# Editing a minibinder against a SnoaL-like protein

The target was a SnoaL-like domain-containing protein from a Gemmatimonadota bacterium.

Target sequence: MKYSFAFITLVVMAACSPANNGSATSTAMLTDREIVEALDAEMAEFTAGWAAGDPERLSDLYTEDAVRILHDVSEPIRGKDAIRAEWVARFASEEERSSEATINNVRLSYRVIGPDLVIVDGLYEIFDEEGDFGYRGFWSTVERIRDGVARIVFETAGEYKVE

Starting binder sequence: MKLREFFERKLLEYLKSNPKGEPNYIIGGAYIAIAYILEEGEENGIDDESAEELALKNVEEFEKEYEDSEEVQEELAKLRELIKEAFGR

Predicted starting complex, target first:
């Protein structure tokens, strides 16, 4: 149940691939390494944008036509502009956690569902400025990963209630 | 209505029921994965039988991943019925 961060330094050997071009066809199948690297980078940016209370940084993680479905919003939120506006409203609604709290996002699983699409499931936890647990919830995203960059095309999330 | 919208509405109903425990995040993921796959299928002109098969195969992958959870299996069975309903079964 503990998150442990093991730093592993890999010695990367240069691939000695002769240049054969391969012009290929990029029917690019996503590798686990590509997926994990892209998702980790996206999650780090989400965490930083959330901690900063920065709707622009957060909305940049979504595609132009992305959709969010949230447990506390009565209709789907369609498109990056509406998503940004909802983040603006959410940070403005007074919860001190957006200015003093921290968020810990945990990816629990992912699975490839198309050539450049991945479904991801996870949890989030909110801690106050003293590091005490406050809140937790759940999220799932459909991610499009291209050129090493993951962006959210569809998201659902809510507050996790356990009783 | 469009298939994606059907599943979006059902997901909203599920979330509003305030579900508890493990199914919350697993089922949300299943809904959005299916909604998105079906939207892509419609945009690419895939026939109804193929689209239904892709949706059910996606449910099967979630069923395998969470085979030890009776709560998740029960909700995935409901999602299978929603897929049948979406295709007029």
């Amino acid at each position: 149940m503990k998150y442990s961060f093991a730093f592993i330094t890999l010695v990367v050997m240069a691939a000695c691939s002769p240049a054969n071009n391969g012009s290929a066809t990029s029917t690019a199948m996503l590798t686990d390494r590509e997926i994990v690297e892209a998702l980790d980078a996206e999650m780090a940016e989400f965490t930083a944008g959330w901690a900063a209370g920065d709707p622009e940084r957060l909305s940049d993680l979504y595609t132009e036509d992305a959709v969010r479905i949230l447990h506390d919003v009565s209709e789907p939120i369609r498109g990056k502009d509406a998503i940004r506006a909802e983040w603006v409203a959410r940070f403005a609604s007074e919860e001190e956690r957006s200015s003093e709290a921290t968020i810990n996002n945990v990816r629990l699983s992912y699975r490839v569902i198309g050539p450049d699409l991945v479904i991801v499931d996870g949890l989030y936890e909110i801690f106050d400025e003293e590091g005490d647990f406050g809140y937790r919830g759940f999220w799932s995203t459909v991610e499009r990963i291209r050129d090493g960059v993951a962006r959210i095309v569809f998201e659902t999330a809510g507050e996790y209630k356990v009783e | 209505m469009k298939l994606r919208e059907f599943f979006e509405r059902k997901l909203l109903e599920y979330l509003k029921s305030n579900p508890k425990g493990e199914p919350n995040y697993i089922i949300g993921g299943a809904y959005i994965a299916i909604a998105y796959i079906l939207e892509e299928g419609e945009e690419n002109g895939i026939d109804d039988e193929s689209a239904e098969e892709l949706a059910l195969k996606n449910v099967e992958e979630f069923e395998k991943e969470y085979e030890d959870s009776e709560e998740v299996q029960e909700e995935l069975a409901k999602l299978r019925e929603l897929i049948k309903e979406a295709f007029g079964r």

Every structure and every effect on binding described here came from computational prediction, and none was measured.

Design 1. The binder edits p.Leu11Ile in helix 1 and p.Gly29Lys in helix 2 were together predicted to be strongly deleterious. Ile11 stayed against target Ile69 but exchanged Thr156 for Phe154. Lys29 formed a salt bridge with target Asp121, while the backbone hydrogen bond from Gly29 to target Ser140 disappeared. Glycine may let the helix approach the target strand closely, although neither edit was tested alone. The starting sequence remained the parent, meaning the best design so far.

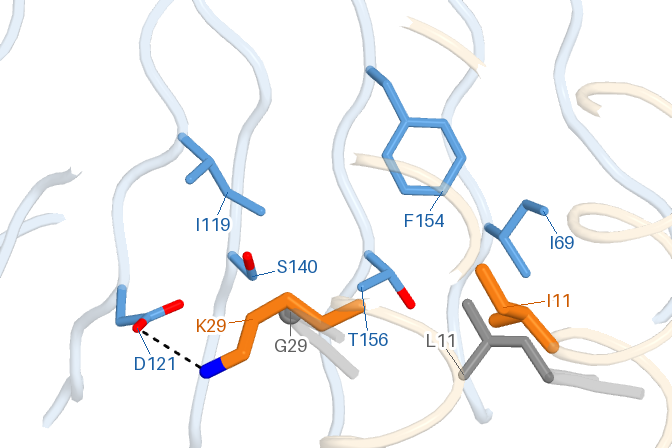
Edits p.Gly29Lys and p.Leu11Ile, with old side chains in gray, new ones in orange, and target Ile69, Ile119, Asp121, Ser140, Phe154 and Thr156 in blue. In every panel, a dashed line is a polar contact in that particular model; some don't hold up in repeat predictions, and the text doesn't count them.

Design 2. In helix 2, p.Glu39Met was predicted to be damaging. The glutamate had no consistent partner on the target, whereas methionine reached target Phe154. However, binder Glu8 lost that same ring, and binder Ile32 lost target Ile119. The added hydrophobic contact may have come at the expense of existing packing.

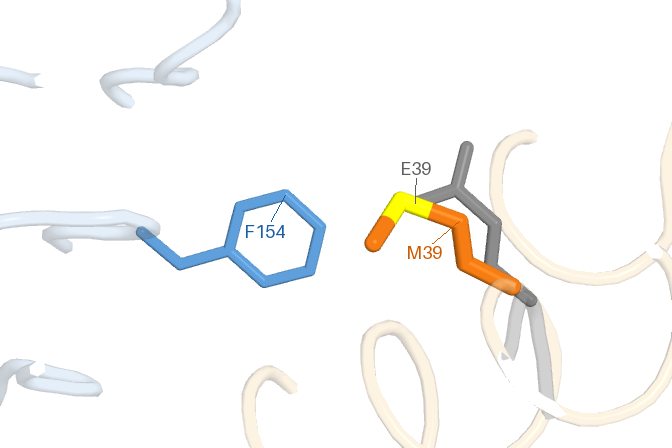
Edit p.Glu39Met beside target Phe154.

Design 3. The edit p.Ala35Met, also in helix 2, was predicted to be highly deleterious. Both side chains touched target Phe154. Binder Lys16 gained a hydrogen bond to the backbone of target Ser74, but binder Asn58 and Glu61 parted from target Arg111. Alanine probably filled the available space already, so that a longer side chain disturbed the fit elsewhere.

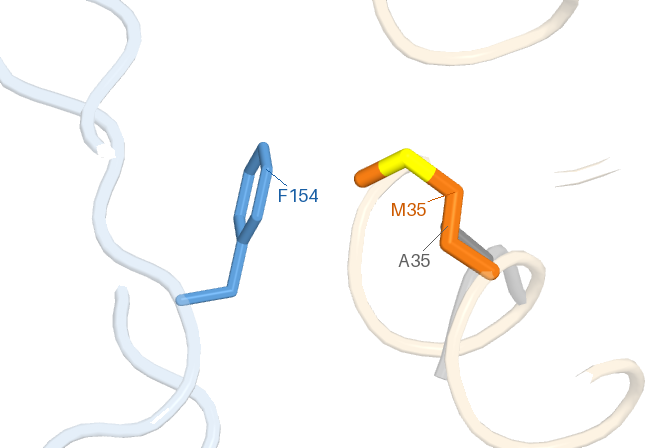
Edit p.Ala35Met with target Phe154, the old binder superimposed on the new pose.

Design 4. Combining p.Arg4Pro in helix 1 with p.Glu65His in helix 3 was predicted to be damaging. Proline removed a positive charge near target Arg78, but also gave up the arginine's contacts with target Val67 and Phe154. His65 rested against target Arg111, where Glu65 had hydrogen-bonded to target Ser109, and the salt bridge from binder Glu40 to target Arg144 was lost. Either edit could have been responsible.

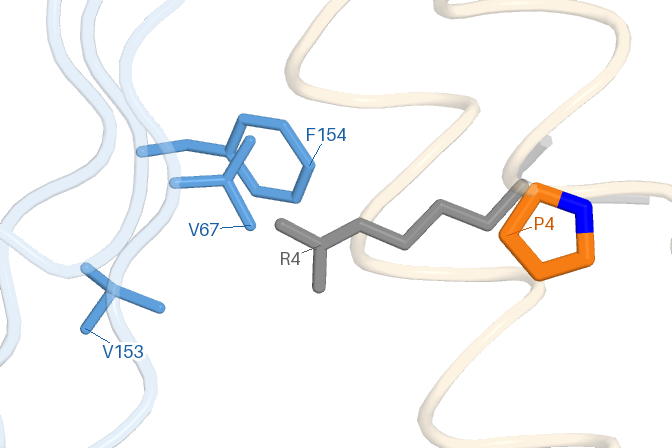
Edit p.Arg4Pro with target Val67, Val153 and Phe154.

Design 5. In the loop after helix 1, p.Gly21Ser was predicted to be severely damaging. Glycine had only grazed target Tyr160, while serine made a backbone hydrogen bond to it, and binder Arg4 lost target Phe154. These contacts did not explain so large a penalty. One possibility is that the loop needed a backbone conformation that glycine adopts more easily.

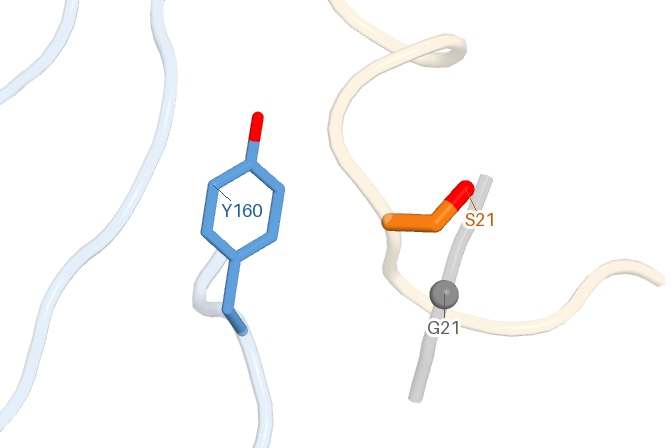
Edit p.Gly21Ser next to target Tyr160.

Design 6. The pair p.Tyr36Glu in helix 2 and p.Phe62Trp in helix 3 was predicted to be beneficial. Tyr36 had lain across target Leu117, Val142, Val153 and Phe154 and hydrogen-bonded to Arg144. Glu36 kept the Val142 contact and offered Arg144 a complementary charge, forming a salt bridge. Trp62, like phenylalanine, lay against target Arg111, and its larger ring may have suited the arginine's flat, charged end. Binder Glu22 also paired with target Arg136, and binder Pro23 met target Phe138 and Tyr160 as binder Asn24 left Phe138. The credit could not be divided, and both edits passed into the new parent.

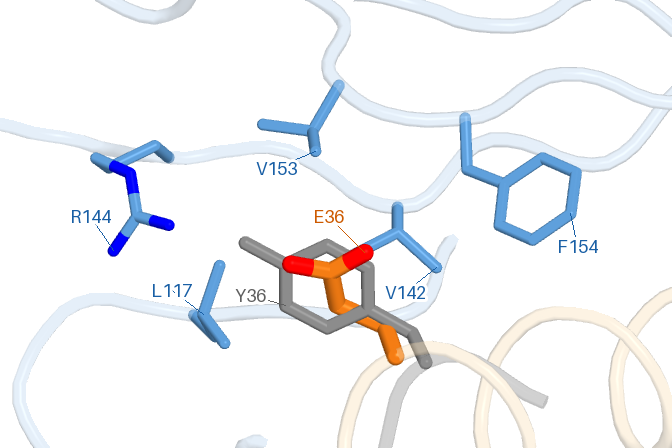
Edit p.Tyr36Glu among target Leu117, Val142, Arg144, Val153 and Phe154.

Design 7. On this parent, p.Ala33Asn in helix 2 was predicted to be strongly deleterious. Asparagine still touched target Ile119, but neighboring binder residues Ile32 and Ile37 lost target Glu155 and Ile113, respectively. A larger, polar side chain was probably a poor match for this hydrophobic spot, since burying an amide without a hydrogen-bond partner is costly.

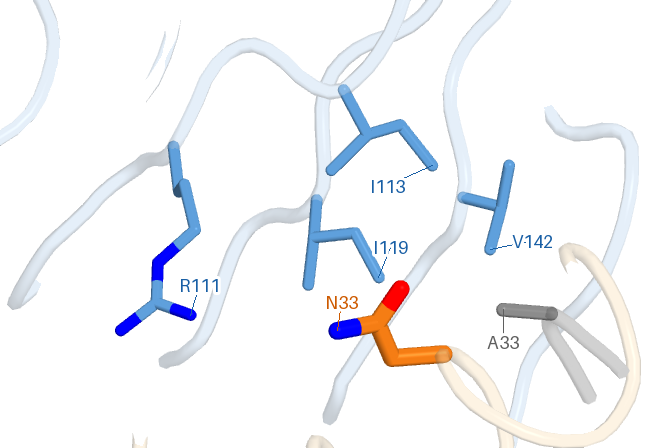
Edit p.Ala33Asn with target Arg111, Ile113, Ile119 and Val142.

Design 8. Together, p.Leu11Phe in helix 1 and p.Ala33Gly in helix 2 were predicted to be highly damaging. Phe11 retained the leucine's partners, target Ile69 and Thr156. Where alanine had sat against target Ile119, Gly33 only brushed that residue, Ile113 and Val142. Losing the methyl group may have loosened the packing or the helix, or the new ring may have crowded its site; the pairing left this unresolved.

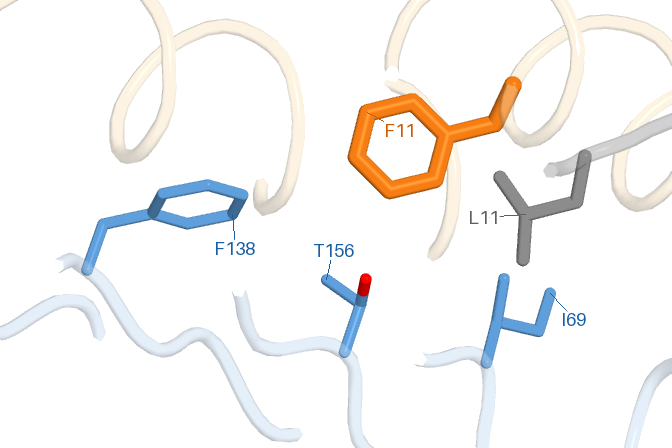
Edit p.Leu11Phe with target Ile69, Phe138 and Thr156.

Design 9. The helix 2 edit p.Ile32Trp was predicted to be severely deleterious. Isoleucine had nestled among target Ile119, Ser140, Thr141, Val142, Phe154, Glu155 and Thr156. Tryptophan kept Val142 and Phe154 but otherwise met target Ile113, Leu117 and Val153. The whole binder shifted, and its Arg4 and Glu8 lost target Phe154. The indole was apparently too bulky for the original seat.

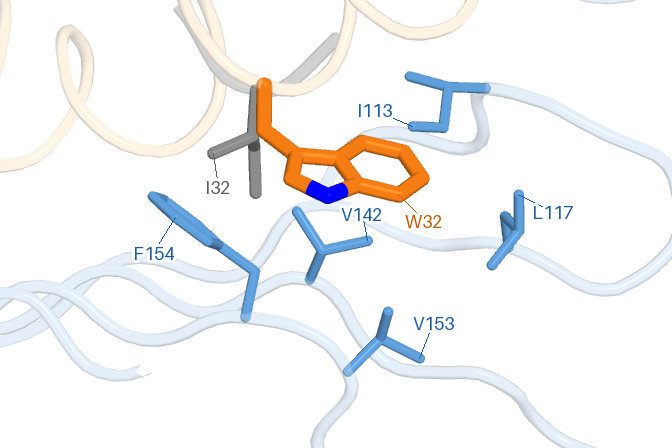
Edit p.Ile32Trp with target Ile113, Leu117, Val142, Val153 and Phe154, the old binder superimposed on the new pose.

Design 10. Reversing a charge in helix 1 with p.Glu8Lys was predicted to be strongly damaging. Lysine preserved the contacts with target Ile69 and Phe154 and added Val67, but it put a positive charge beside target Arg78, the glutamate's salt-bridge partner. Binder Glu5 paired with Arg78 instead, which seemingly could not offset the repulsion.

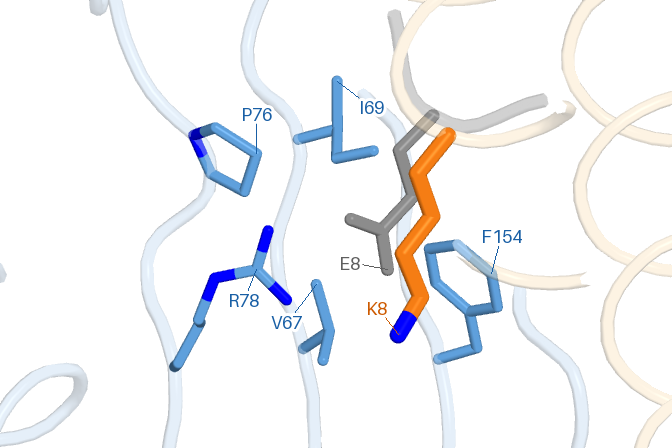
Edit p.Glu8Lys with target Val67, Ile69, Pro76, Arg78 and Phe154.

Design 11. Shortening an acid in helix 3 with p.Glu61Asp was predicted to be neutral. Glutamate had made only marginal contact with target Arg111 in this parent, whereas aspartate formed a salt bridge. An ion pair can add little when water competes for both charges, which may have applied here. The parent was retained.

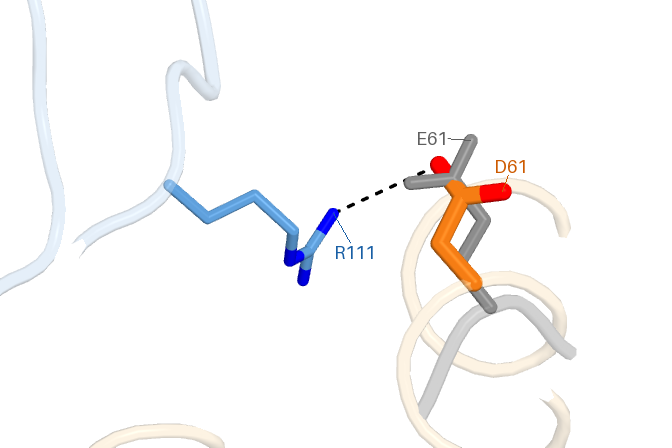
Edit p.Glu61Asp beside target Arg111.

Design 12. Near the start of helix 2, p.Tyr25His was predicted to be advantageous. Histidine kept the tyrosine's contacts with target Leu108 and Asp121 and its backbone hydrogen bond to Ser140. It also touched target Leu123 and hydrogen-bonded to Asp121, suggesting that a compact polar ring suited this partly hydrophobic, partly acidic patch. Binder Asn24 regained target Phe138 and binder Trp62 reached target Ile119, while binder Glu22 and Pro23 lost the contacts acquired in design 6. This became the parent.

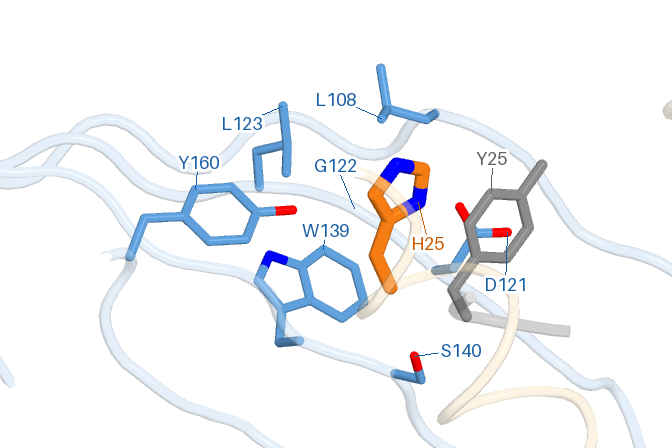
Edit p.Tyr25His with target residues including Leu108, Asp121, Leu123 and Ser140.

Design 13. At the adjacent position, p.Asn24Met was predicted to be tolerated, with no clear gain. Methionine maintained the asparagine's contact with target Phe138 and extended to Tyr160, while binder His25 also reached Phe138. Extra contact with these aromatic residues appeared to count for little, and the edit was not kept.

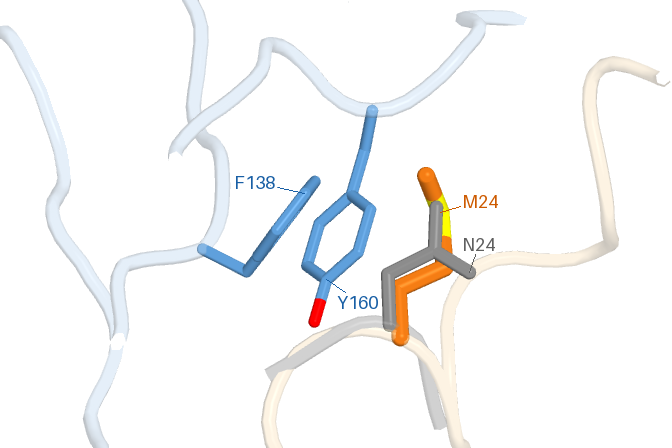
Edit p.Asn24Met with target Phe138 and Tyr160.

Design 14. Removing a charge from helix 3 with p.Glu61Gln was predicted to be neutral. Glutamine lay against target Arg111 just as glutamate did. Taken with design 11, this suggested that neither the exact length nor the negative charge of residue 61 mattered much. The parent stayed unchanged.

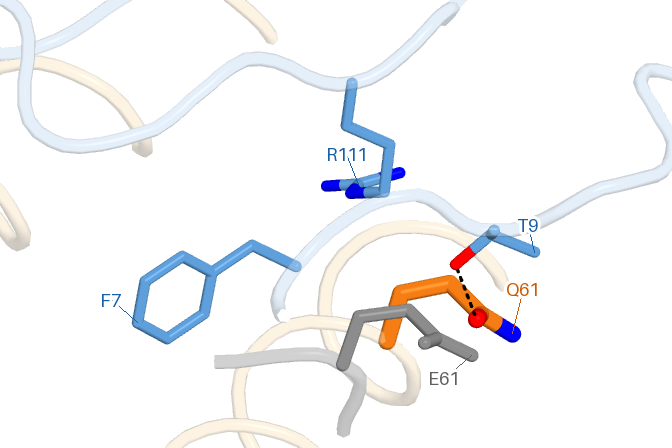
Edit p.Glu61Gln with target Phe7, Thr9 and Arg111.

Design 15. The loop edit p.Lys20Asn was predicted to be beneficial. Both side chains touched target Lys161, but asparagine added a hydrogen bond to its backbone. That bond, perhaps helped by removing a positive charge from beside a lysine, plausibly accounted for the gain. Asn20 was carried forward in the new parent.

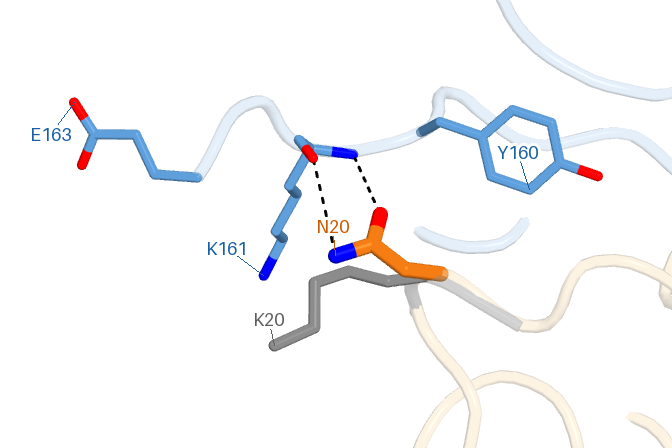
Edit p.Lys20Asn with target Tyr160, Lys161 and Glu163.

Design 16. In helix 3, p.Asn58Met was predicted to be neutral. A hydrogen bond to target Arg111 gave way to a hydrophobic contact with target Ile113. Arg111 also lost binder Glu61 but formed a salt bridge with binder Glu65. The gains and losses seemed to balance, and the parent stood.

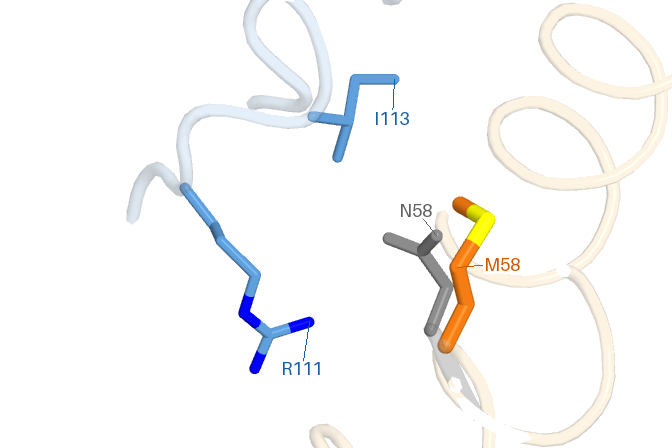
Edit p.Asn58Met with target Arg111 and Ile113.

Design 17. The helix 1 edit p.Arg4Lys was predicted to be tolerated, without improving on the parent. Lysine kept the contact with target Phe154, and its charge no longer sat close to target Arg78. Easing that repulsion apparently mattered little, so Arg4 remained.

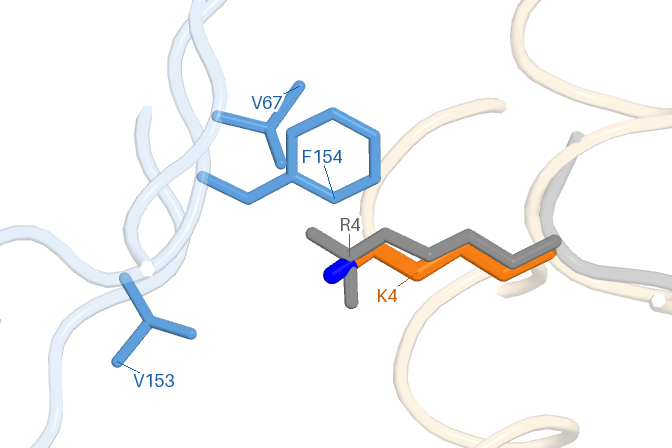
Edit p.Arg4Lys with target Val67, Val153 and Phe154.

Design 18. In helix 2, p.Ala33Lys was predicted to be highly deleterious. Lysine touched target Ile113 as well as the alanine's partner, Ile119. Salt bridges appeared elsewhere, but binder Glu8, Leu12 and Ile32 lost target Pro76, Ser74 and Glu155, respectively. As with asparagine, the likely problem was a larger, polar group in a tight hydrophobic space.

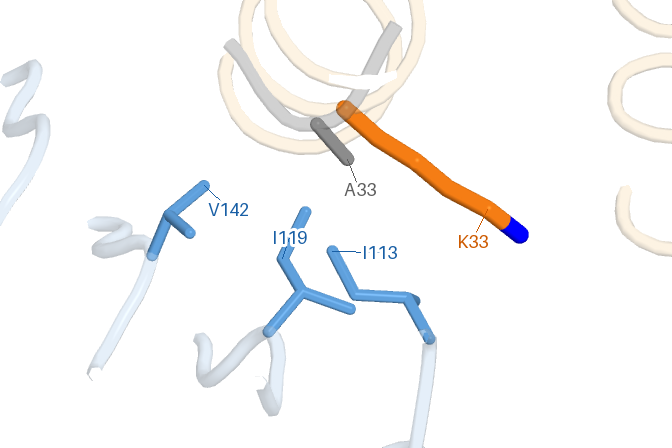
Edit p.Ala33Lys with target Ile113, Ile119 and Val142.

Design 15 was the best overall. It carried p.Lys20Asn, p.Tyr25His, p.Tyr36Glu and p.Phe62Trp, which together were predicted to be strongly advantageous relative to the start, and its interface was modelled with confidence.

Final binder sequence: MKLREFFERKLLEYLKSNPNGEPNHIIGGAYIAIAEILEEGEENGIDDESAEELALKNVEEWEKEYEDSEEVQEELAKLRELIKEAFGR

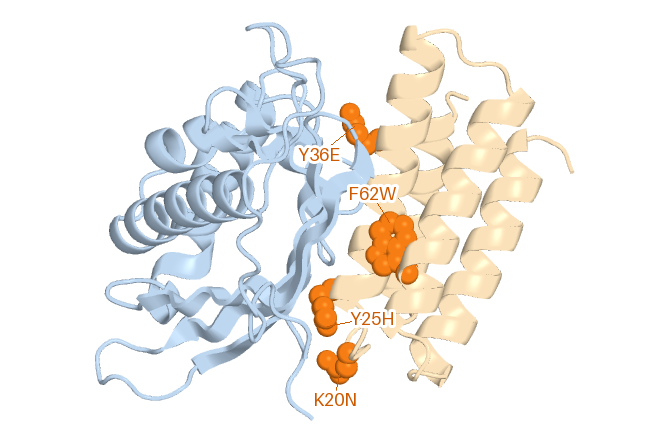
The final complex, with the target in pale blue, the binder in pale orange, and side chains that differ from the start as orange spheres.

The predictions favored a binder whose helix 2 lay close against the target's strands. Binder Ile32 sat at the center, with small residues around it: Gly29 at target Ser140, Ala33 at target Ile119 and Ala35 at target Phe154. Helix 1 supplied Leu11, Leu12 and Leu15 to the surface around target Ile69 and Phe138, along with an acid at position 8 to meet target Arg78.

Around that core, the predictions favored short hydrogen-bonding side chains, namely binder His25 for target Asp121 and binder Asn20 for the backbone of target Lys161. Binder Glu36 and Trp62 were supported only as a pair, and in the final model it was binder Glu40, rather than Glu36, that bridged to target Arg144. Binder positions 4, 24, 58 and 61 each accepted at least one alternative with little predicted effect.

The predictions argued against adding bulk at binder positions 32 and 35, putting larger polar residues at 33, a positive charge at 8 or methionine at 39, and replacing Gly21 or, less certainly, Gly29. New contacts alone were a poor guide, as several designs gained a salt bridge or hydrogen bond and were still predicted to bind much less well.